Side-chain edits in a minibinder directed at Xaa-Pro aminopeptidase

The target was Xaa-Pro aminopeptidase from Bacteroidia, represented by a sequence that may cover only one domain of the enzyme.

Target sequence: MFKKETYKQRRALLKKALGSGVYLFLGNDELSLNYADSTFRYRQDSSFLYFFGLSFAGLSAIIDVDEDKEIIFGNELTIDDIVWMGVQPTLKEKSEMVGVTHTEPTVDLGKYLARAQKQGREIHYLPPYRPEHQLKLMDLLGIKPAAQKASYKFMEAICNQRIYKSDEELAEIDKSPSFSHSPIRSM

Starting minibinder, 64 residues: MKRKKIEKRAEELINLMLEIIEEASDEDGEAIEEYIDFVQEFMMLLLILMAYEREEEDRKRHRQ

Structure prediction before any mutation:
């Protein structure tokens, strides 16, 4: 996980590139397959991870460019969760570590999207590569999987930004001290 | 142009994915995570390029 300022900058650049609209980020759920091998790990959605940096299940996010809002949707730990996992940082505390001060329960995501649609605002989403994302889009937006179409504008903005930042990140690695003596050189 | 830069990135991602397949062990969880990240970016780039091709075909029909 990078510094808070990195994620704030990534989201700010994205909002500038997008100009308007509501942009939905669906995080990944935990996989149903359990390996006994300790190398199996939860993997967060790549775009969610790039812009929000949180690598645990049960998350979604909105960037509302029209209203200049960034919201993480998720649920706080229950008493049962604390019994099994011990005391953990809250969702709000974890979200603030990536510069998002507004969190809401997952149940309120659909209400936010429905209100935006009633206002005539476009809801943009990325390719639902996972079946769970297809189901969530159907539940949230009423779009059957066969009719789901990822936002070209959203994909283009992310890909352009990642191409540019990849070059910049390589240049910063050359400047940064590390225990490695083999820095990655800028192209 | 924008299209050529996207094409160059797609080729770069293929090479990065191939390097991981050749060199990573099954136990390297970080390499697997990078591979999945590259696959997802690559798939978005393909969808963008397909949309560019579709727009070009539409322009050809309207120039008739």
């Amino acid at each position: 996980m990078f510094k808070k300022e990195t994620y704030k900058q990534r989201r700010a650049l994205l909002k500038k590139a997008l100009g308007s609209g509501v942009y939905l980020f669906l995080g990944n759920d935990e996989l149903s397959l359990n390996y006994a091998d300790s190398t199996f790990r939860y993997r967060q959605d790549s775009s969610f991870l790039y812009f929000f940096g949180l690598s645990f299940a049960g998350l979604s996010a909105i960037i509302d460019v029209d209203e200049d809002k960034e919201i993480i949707f998720g649920n706080e730990l229950t008493i049962d969760d604390i019994v099994w996992m011990g005391v953990q940082p809250t969702l709000k505390e974890k979200s603030e570590m990536v510069g998002v001060t507004h969190t809401e329960p997952t149940v309120d995501l659909g209400k936010y999207l429905a209100r935006a649609q009633k206002q005539g605002r476009e809801i943009h989403y990325l390719p639902p590569y996972r079946p769970e994302h297809q189901l969530k889009l159907m539940d949230l937006l009423g779009i059957k999987p066969a009719a789901q179409k990822a936002s070209y504008k959203f994909m283009e903005a992310i890909c352009n930004q990642r191409i540019y930042k990849s070059d910049e990140e390589l240049a910063e690695i050359d400047k940064s001290p590390s225990f490695s003596h083999s820095p990655i050189r800028s192209m | 142009m924008k299209r050529k830069k996207i094409e160059k990135r797609a080729e770069e991602l293929i090479n990065l994915m191939l390097e991981i397949i050749e060199e990573a062990s099954d136990e390297d969880g970080e390499a697997i995570e990078e591979y999945i990240d590259f696959v997802q970016e690559f798939m978005m780039l393909l969808l963008i390029l397909m949309a560019y091709e579709r727009e070009e075909e539409d322009r050809k029909r309207h120039r008739q």

The target site combined a polar region around R41, R43, S46 and R162 with a largely hydrophobic surface formed by P127, Y129, Y152, M155 and C159. The binder's second helix spanned both, while its first helix rested against target I163. All structures and binding effects described here were predicted by computation, and none was measured experimentally. Each mutant was made from, and compared with, the best design up to that point, called the working design.

1. I48L was predicted to improve binding and entered the working design. Like isoleucine, leucine at this second-helix position lay against target Y152, M155, E156 and C159. With the partners unchanged, the gain may have come from moving the side-chain branch away from the backbone, which generally suits a helix.

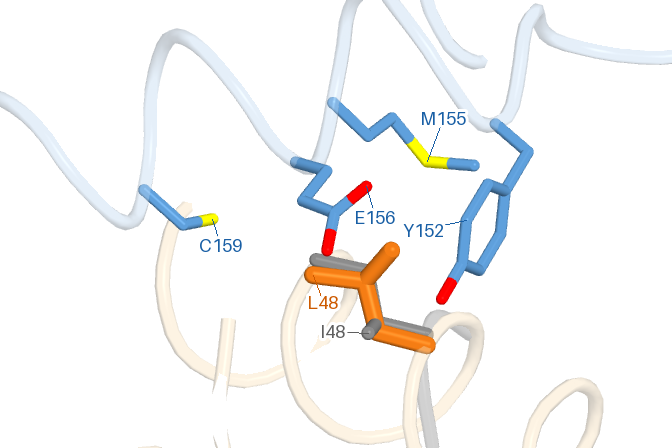
I48L beside target Y152, M155, E156 and C159, with the old side chain gray, the new one orange and target residues blue. Each close-up shows one of several predicted models, with close polar atoms joined by dashes; the discussion ignores those that don't recur across predictions.

2. With E33V+Y52F the modelled interface deteriorated, and neither edit was kept. Valine still met target R43 but lacked the backbone hydrogen bond that glutamate had made. Phenylalanine, having no hydroxyl, lost the hydrogen bond to target E156 and only grazed Y152. Either loss could have contributed.

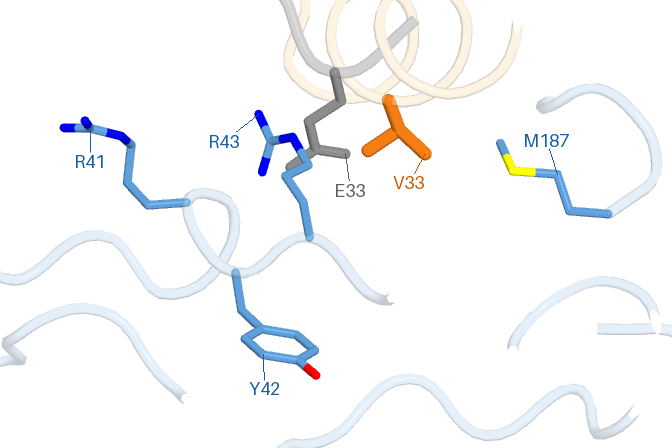
E33V near target R41, Y42, R43 and M187.

3. M44F was computed to be unfavorable and was set aside. Methionine, midway along the second helix, had contacted target P127, M155 and C159. The aromatic ring also reached L126 and I158, and binder E33 gained a salt bridge to target R43. These added contacts did not explain the decline.

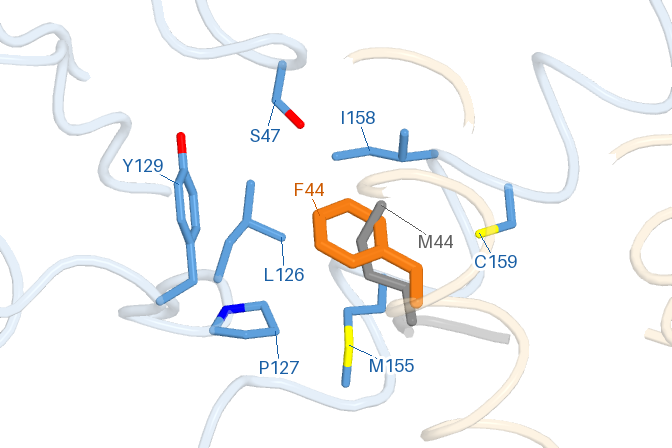
M44F among target L126, P127, M155, I158 and C159.

4. Predicted affinity fell sharply with E33R+L47I, which was discarded. The mutant could not be placed reliably, so only the former contacts offered clues. Arginine would have brought positive charge beside target R43, while isoleucine may have fitted target P127 and M155 less well than leucine.

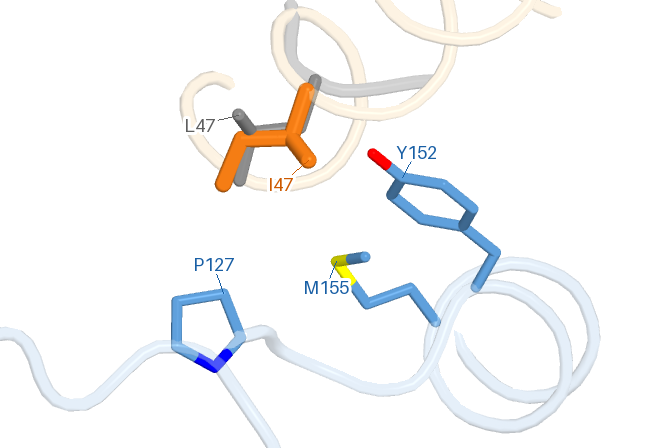
L47I beside target P127, Y152 and M155.

5. L45F+L48V was expected to reduce affinity greatly, and both leucines stayed. They had shared target C159, with binder L48 also covering target Y152, M155 and E156. No dependable arrangement emerged for the mutant. Enlarging one side chain while shortening its neighbor may have spoiled their joint fit.

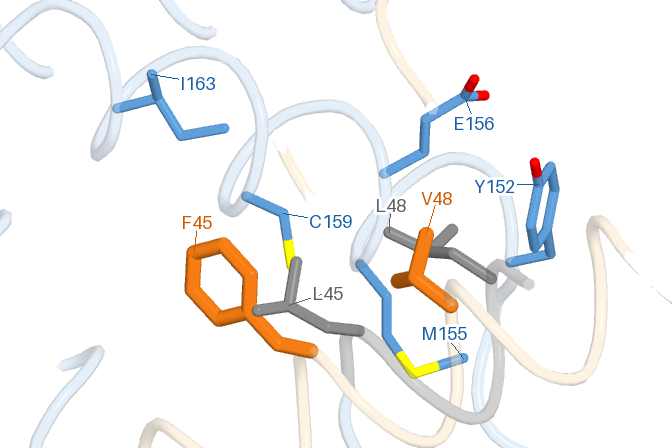
L45F+L48V with target Y152, M155, E156, C159 and I163.

6. L16I, in the first helix, was predicted to impair binding and was dropped. Leucine had made no steady target contact, and isoleucine merely brushed target I184. The contacts gave no clear cause, although packing within the binder might have changed.

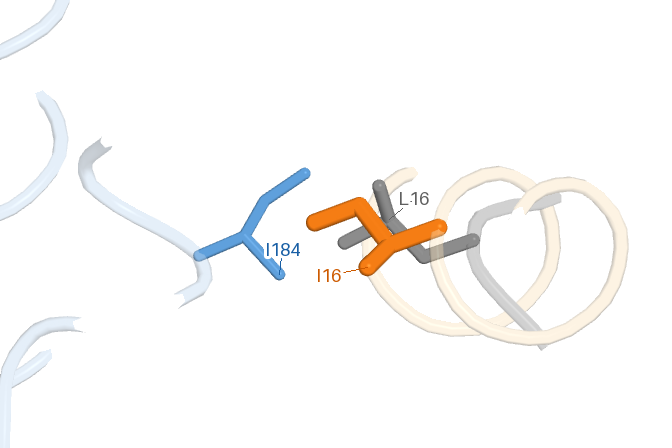
L16I near target I184.

7. The modelled interface deteriorated severely with E30W+L48K, which was not retained. Binder E30 had lacked a consistent target partner, and the mutant's placement was uncertain. Putting charged lysine against target Y152, M155 and C159 was plausibly costly despite the nearby E156, but the tryptophan could also have been responsible.

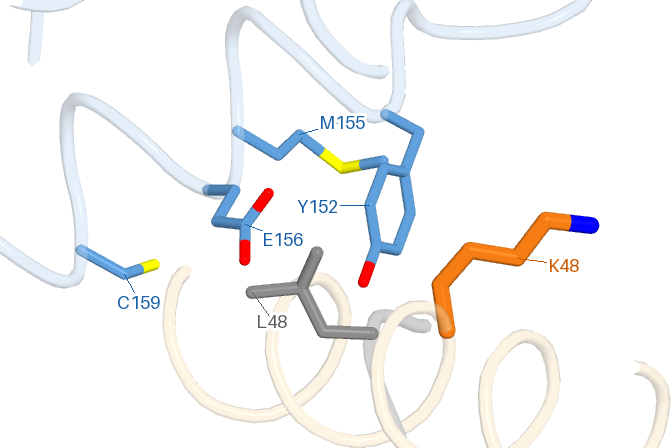
L48K overlaid on the earlier design's pose, with target Y152, M155, E156 and C159.

8. E41D+Y52N was computed to be strongly unfavorable and was rejected. Binder E41 had only skimmed target R162, whereas binder Y52 had hydrogen-bonded to target E156. Asparagine was probably too short to preserve that bond, and both new residues favor helices less, but no reliable complex was available to check either idea.

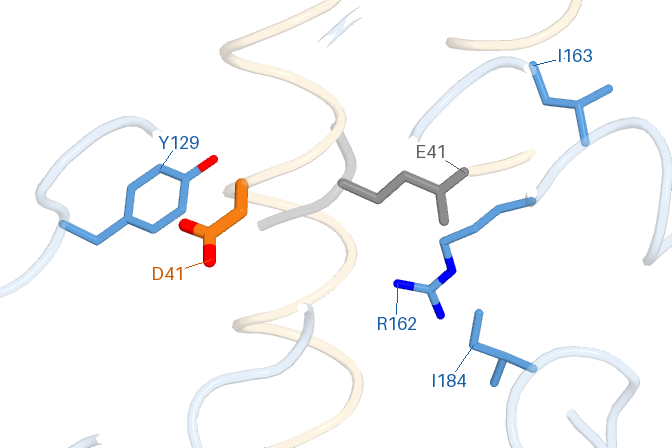
E41D overlaid on the earlier design's pose, with target Y129, R162, I163 and I184.

9. Predicted affinity rose with E34Q+M44F, and both edits were carried forward. Binder E34 had rested on target R185, while glutamine only lightly touched I184 and R185. As in mutant 3, phenylalanine added target L126 and I158 to methionine's partners, and binder E33 gained its salt bridge to target R43. Because M44F alone had been unfavorable, E34Q made the difference in this background, for reasons the contacts left unclear. Whether E34Q needed the phenylalanine was not tested.

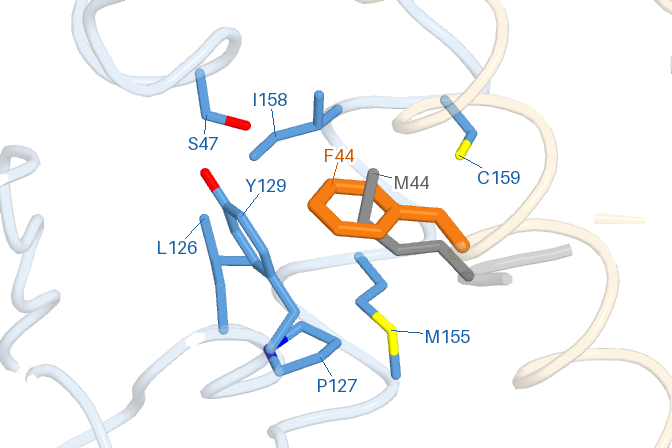
M44F surrounded by target L126, P127, Y129, M155, I158 and C159.

10. I36E+E41R was predicted to impair binding severely and went no further. Position 36 stayed against target R43, but the new arginine lay close to target R162, where like charges probably repelled. The binder shifted, and its E33 and D37 lost their salt bridges to target R43. The new glutamate may also have disturbed these acidic neighbors.

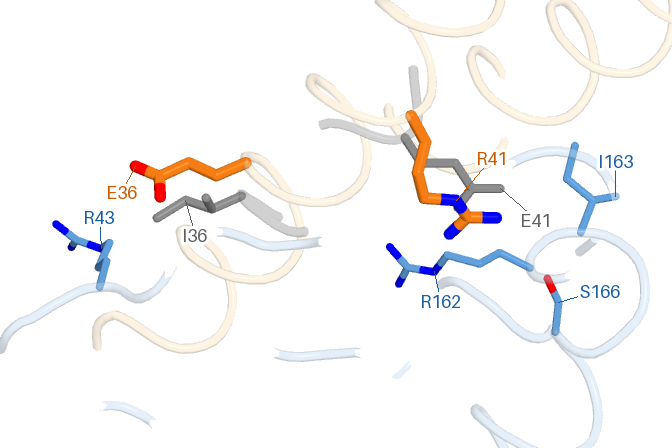
I36E+E41R with target R43, R162, I163 and S166.

11. E30M+L47M left predicted affinity essentially unchanged, so the working design stood. Binder M47 preserved leucine's contacts with target P127 and M155, consistent with a tolerated hydrophobic exchange. Previously unengaged, position 30 now reached target E172 and S176. Such gains may have been offset as binder R9 approached the like-charged target K165 and binder Q40 lost a hydrogen bond to target Y129.

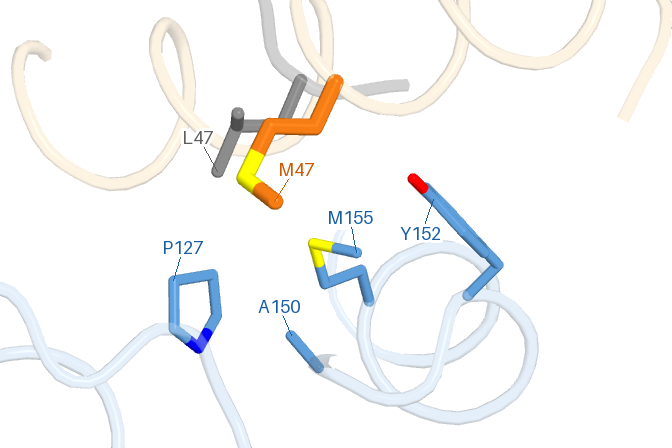
L47M beside target P127, A150, Y152 and M155.

12. L47G was expected to reduce affinity substantially and was discarded. Removing the side chain abolished its packing against target P127 and M155. The binder moved, forming backbone hydrogen bonds to target Y129 while its M1 lost contact with target E156, N160 and I163. Lost hydrophobic cover and glycine's flexibility probably outweighed the new bonds.

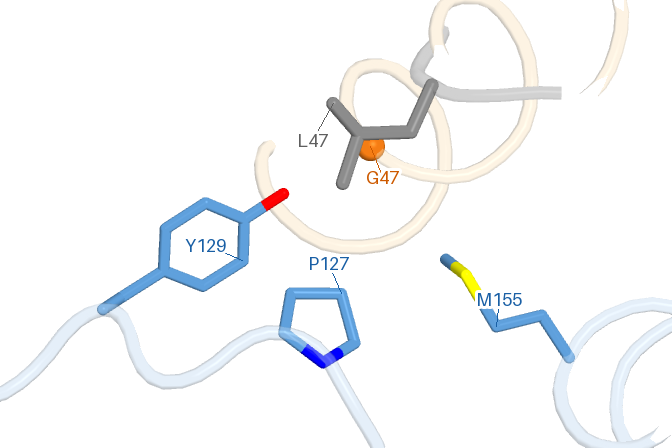
L47G with target P127, Y129 and M155.

13. With E33Q+D37P, predicted affinity fell steeply, and the acidic residues were kept. Binder E33 had formed salt bridges with target R41 and R43, while binder D37 had paired with target R43 and R162 and hydrogen-bonded to S46. The mutant had no trustworthy placement, plausibly because both charges were removed and proline disrupted the helix.

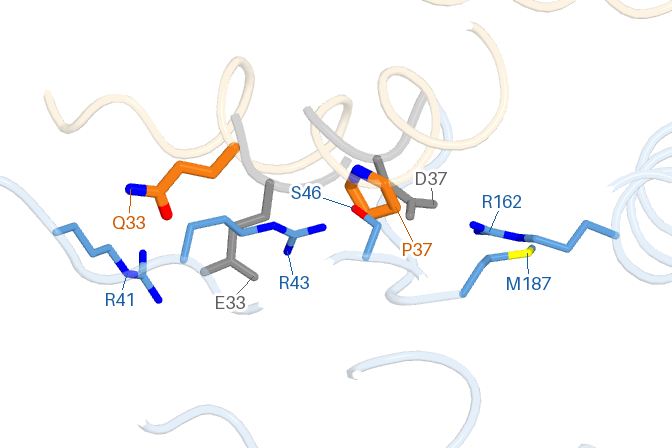
E33Q+D37P overlaid on the earlier design's pose, with target R41, R43, S46 and R162.

14. I36F+F38Y was computed to be roughly neutral and was not adopted. Position 36 still leaned on target R43, and position 38 remained without a steady target partner. Binder I20 gained contact with target I184, while binder E33 lost its salt bridges and binder D37 lost its bridge to target R43. Why those losses cost so little was unclear.

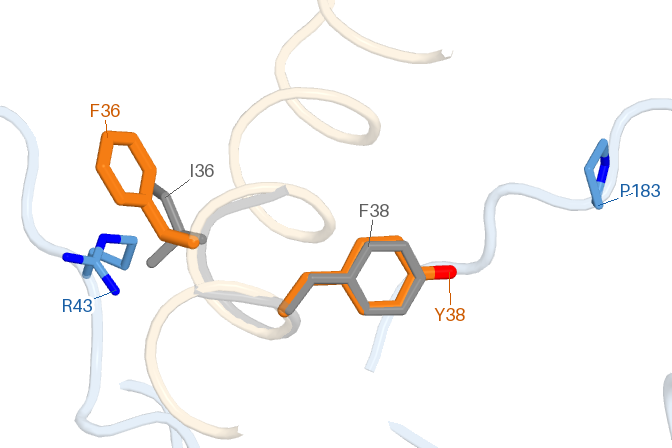
I36F+F38Y near target R43 and P183.

15. F38S caused the modelled interface to deteriorate markedly, and phenylalanine was retained. Neither residue contacted the target consistently, although binder F44 lost its contact with target I158. Since tyrosine had been tolerated in mutant 14, a large aromatic residue here may have supported the binder's own structure.

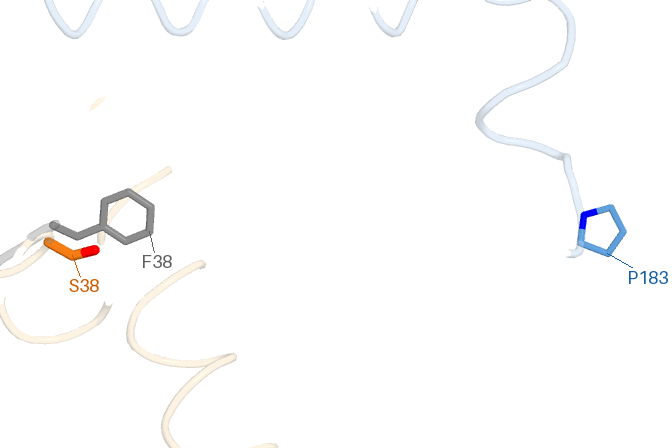
F38S near target P183.

16. E41N+A51S was predicted to impair binding greatly and was rejected. Binder E41 had grazed target C159, R162 and I163, and binder A51 had sat against target Y152. The mutant's position could not be established. Loss of negative charge, added polarity beside the aromatic ring and a weaker helix were all possible causes.

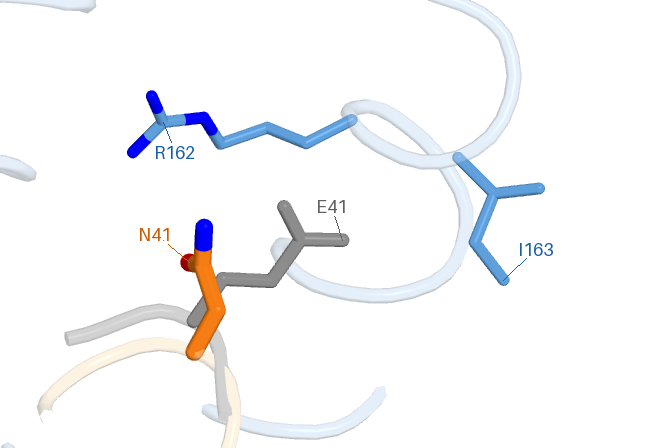
E41N beside target R162 and I163.

17. E33D+A51H was expected to enhance affinity, and the mutant became the working design. The shorter aspartate kept the salt bridge to target R41 but now only packed against R43. Histidine retained alanine's contact with target Y152, perhaps offering the ring a broader surface, and binder I20 gained contact with target I184. Neither edit could be credited separately.

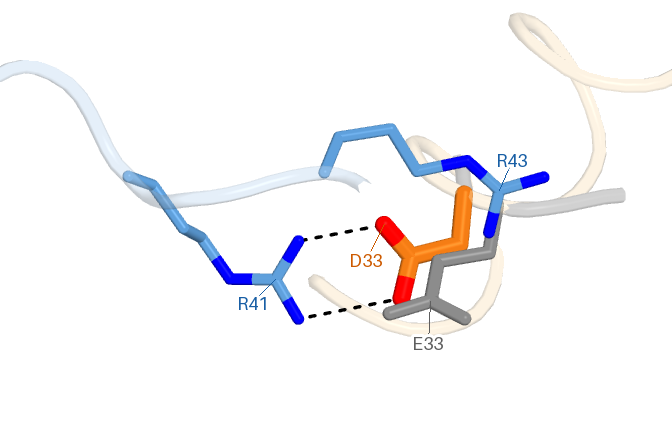
E33D with target R41 and R43.

18. Predicted affinity held about level with Q40H, and glutamine stayed. It had hydrogen-bonded to target Y129 and to the side chain and backbone of S46. Histidine bonded instead to target D45 while resting against S46 and Y129, and binder M1 lost contact with target I163. The new interactions apparently compensated for the old.

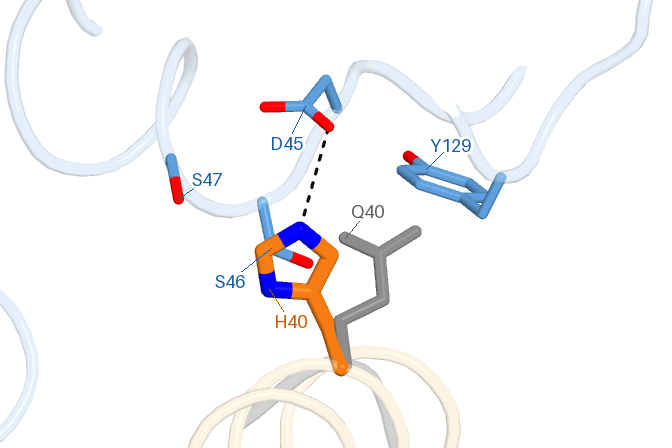
Q40H among target D45, S46, S47 and Y129.

The best design overall was mutant 17, carrying E33D+E34Q+M44F+I48L+A51H. It was predicted to bind far better than the starting design, and its interface was modelled with confidence.

Final sequence: MKRKKIEKRAEELINLMLEIIEEASDEDGEAIDQYIDFVQEFMFLLLLLMHYEREEEDRKRHRQ

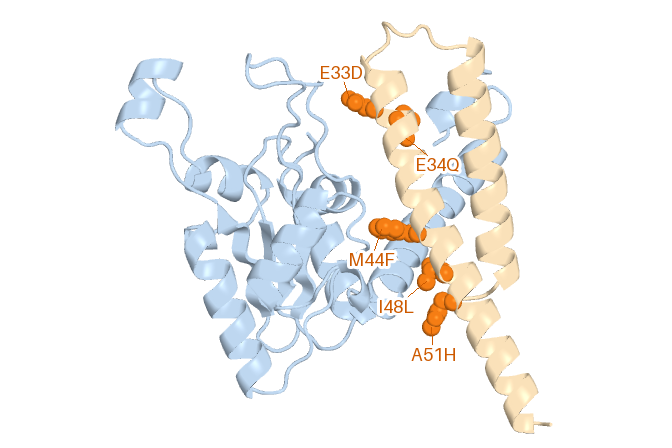
The final complex, with the target pale blue, the binder pale orange and side chains that differ from the start as orange spheres.

Taken together, the predictions favored a binder helix with an acidic, polar stretch followed by a hydrophobic face. Binder D33 and D37 complemented target R41, R43 and R162, while position 40 accepted glutamine or histidine for hydrogen bonding near target S46. Binder F44, L45, L47 and L48 covered the surface around target P127, M155 and C159, with leucine preferred to isoleucine at 48 and F44 favored only alongside Q34. Binder H51 and Y52 completed the face by packing against target Y152 and hydrogen-bonding to E156, respectively, and an aromatic residue at binder position 38 appeared to provide support.

The predictions argued most directly against stripping the large side chains from binder positions 38 and 47, and also disfavored isoleucine at 16. Less certainly, because the edits came in pairs, they discouraged positive charge beside the target's arginines, proline within the binding helix, a smaller or charged residue at 48, and replacement of binder E41 or Y52.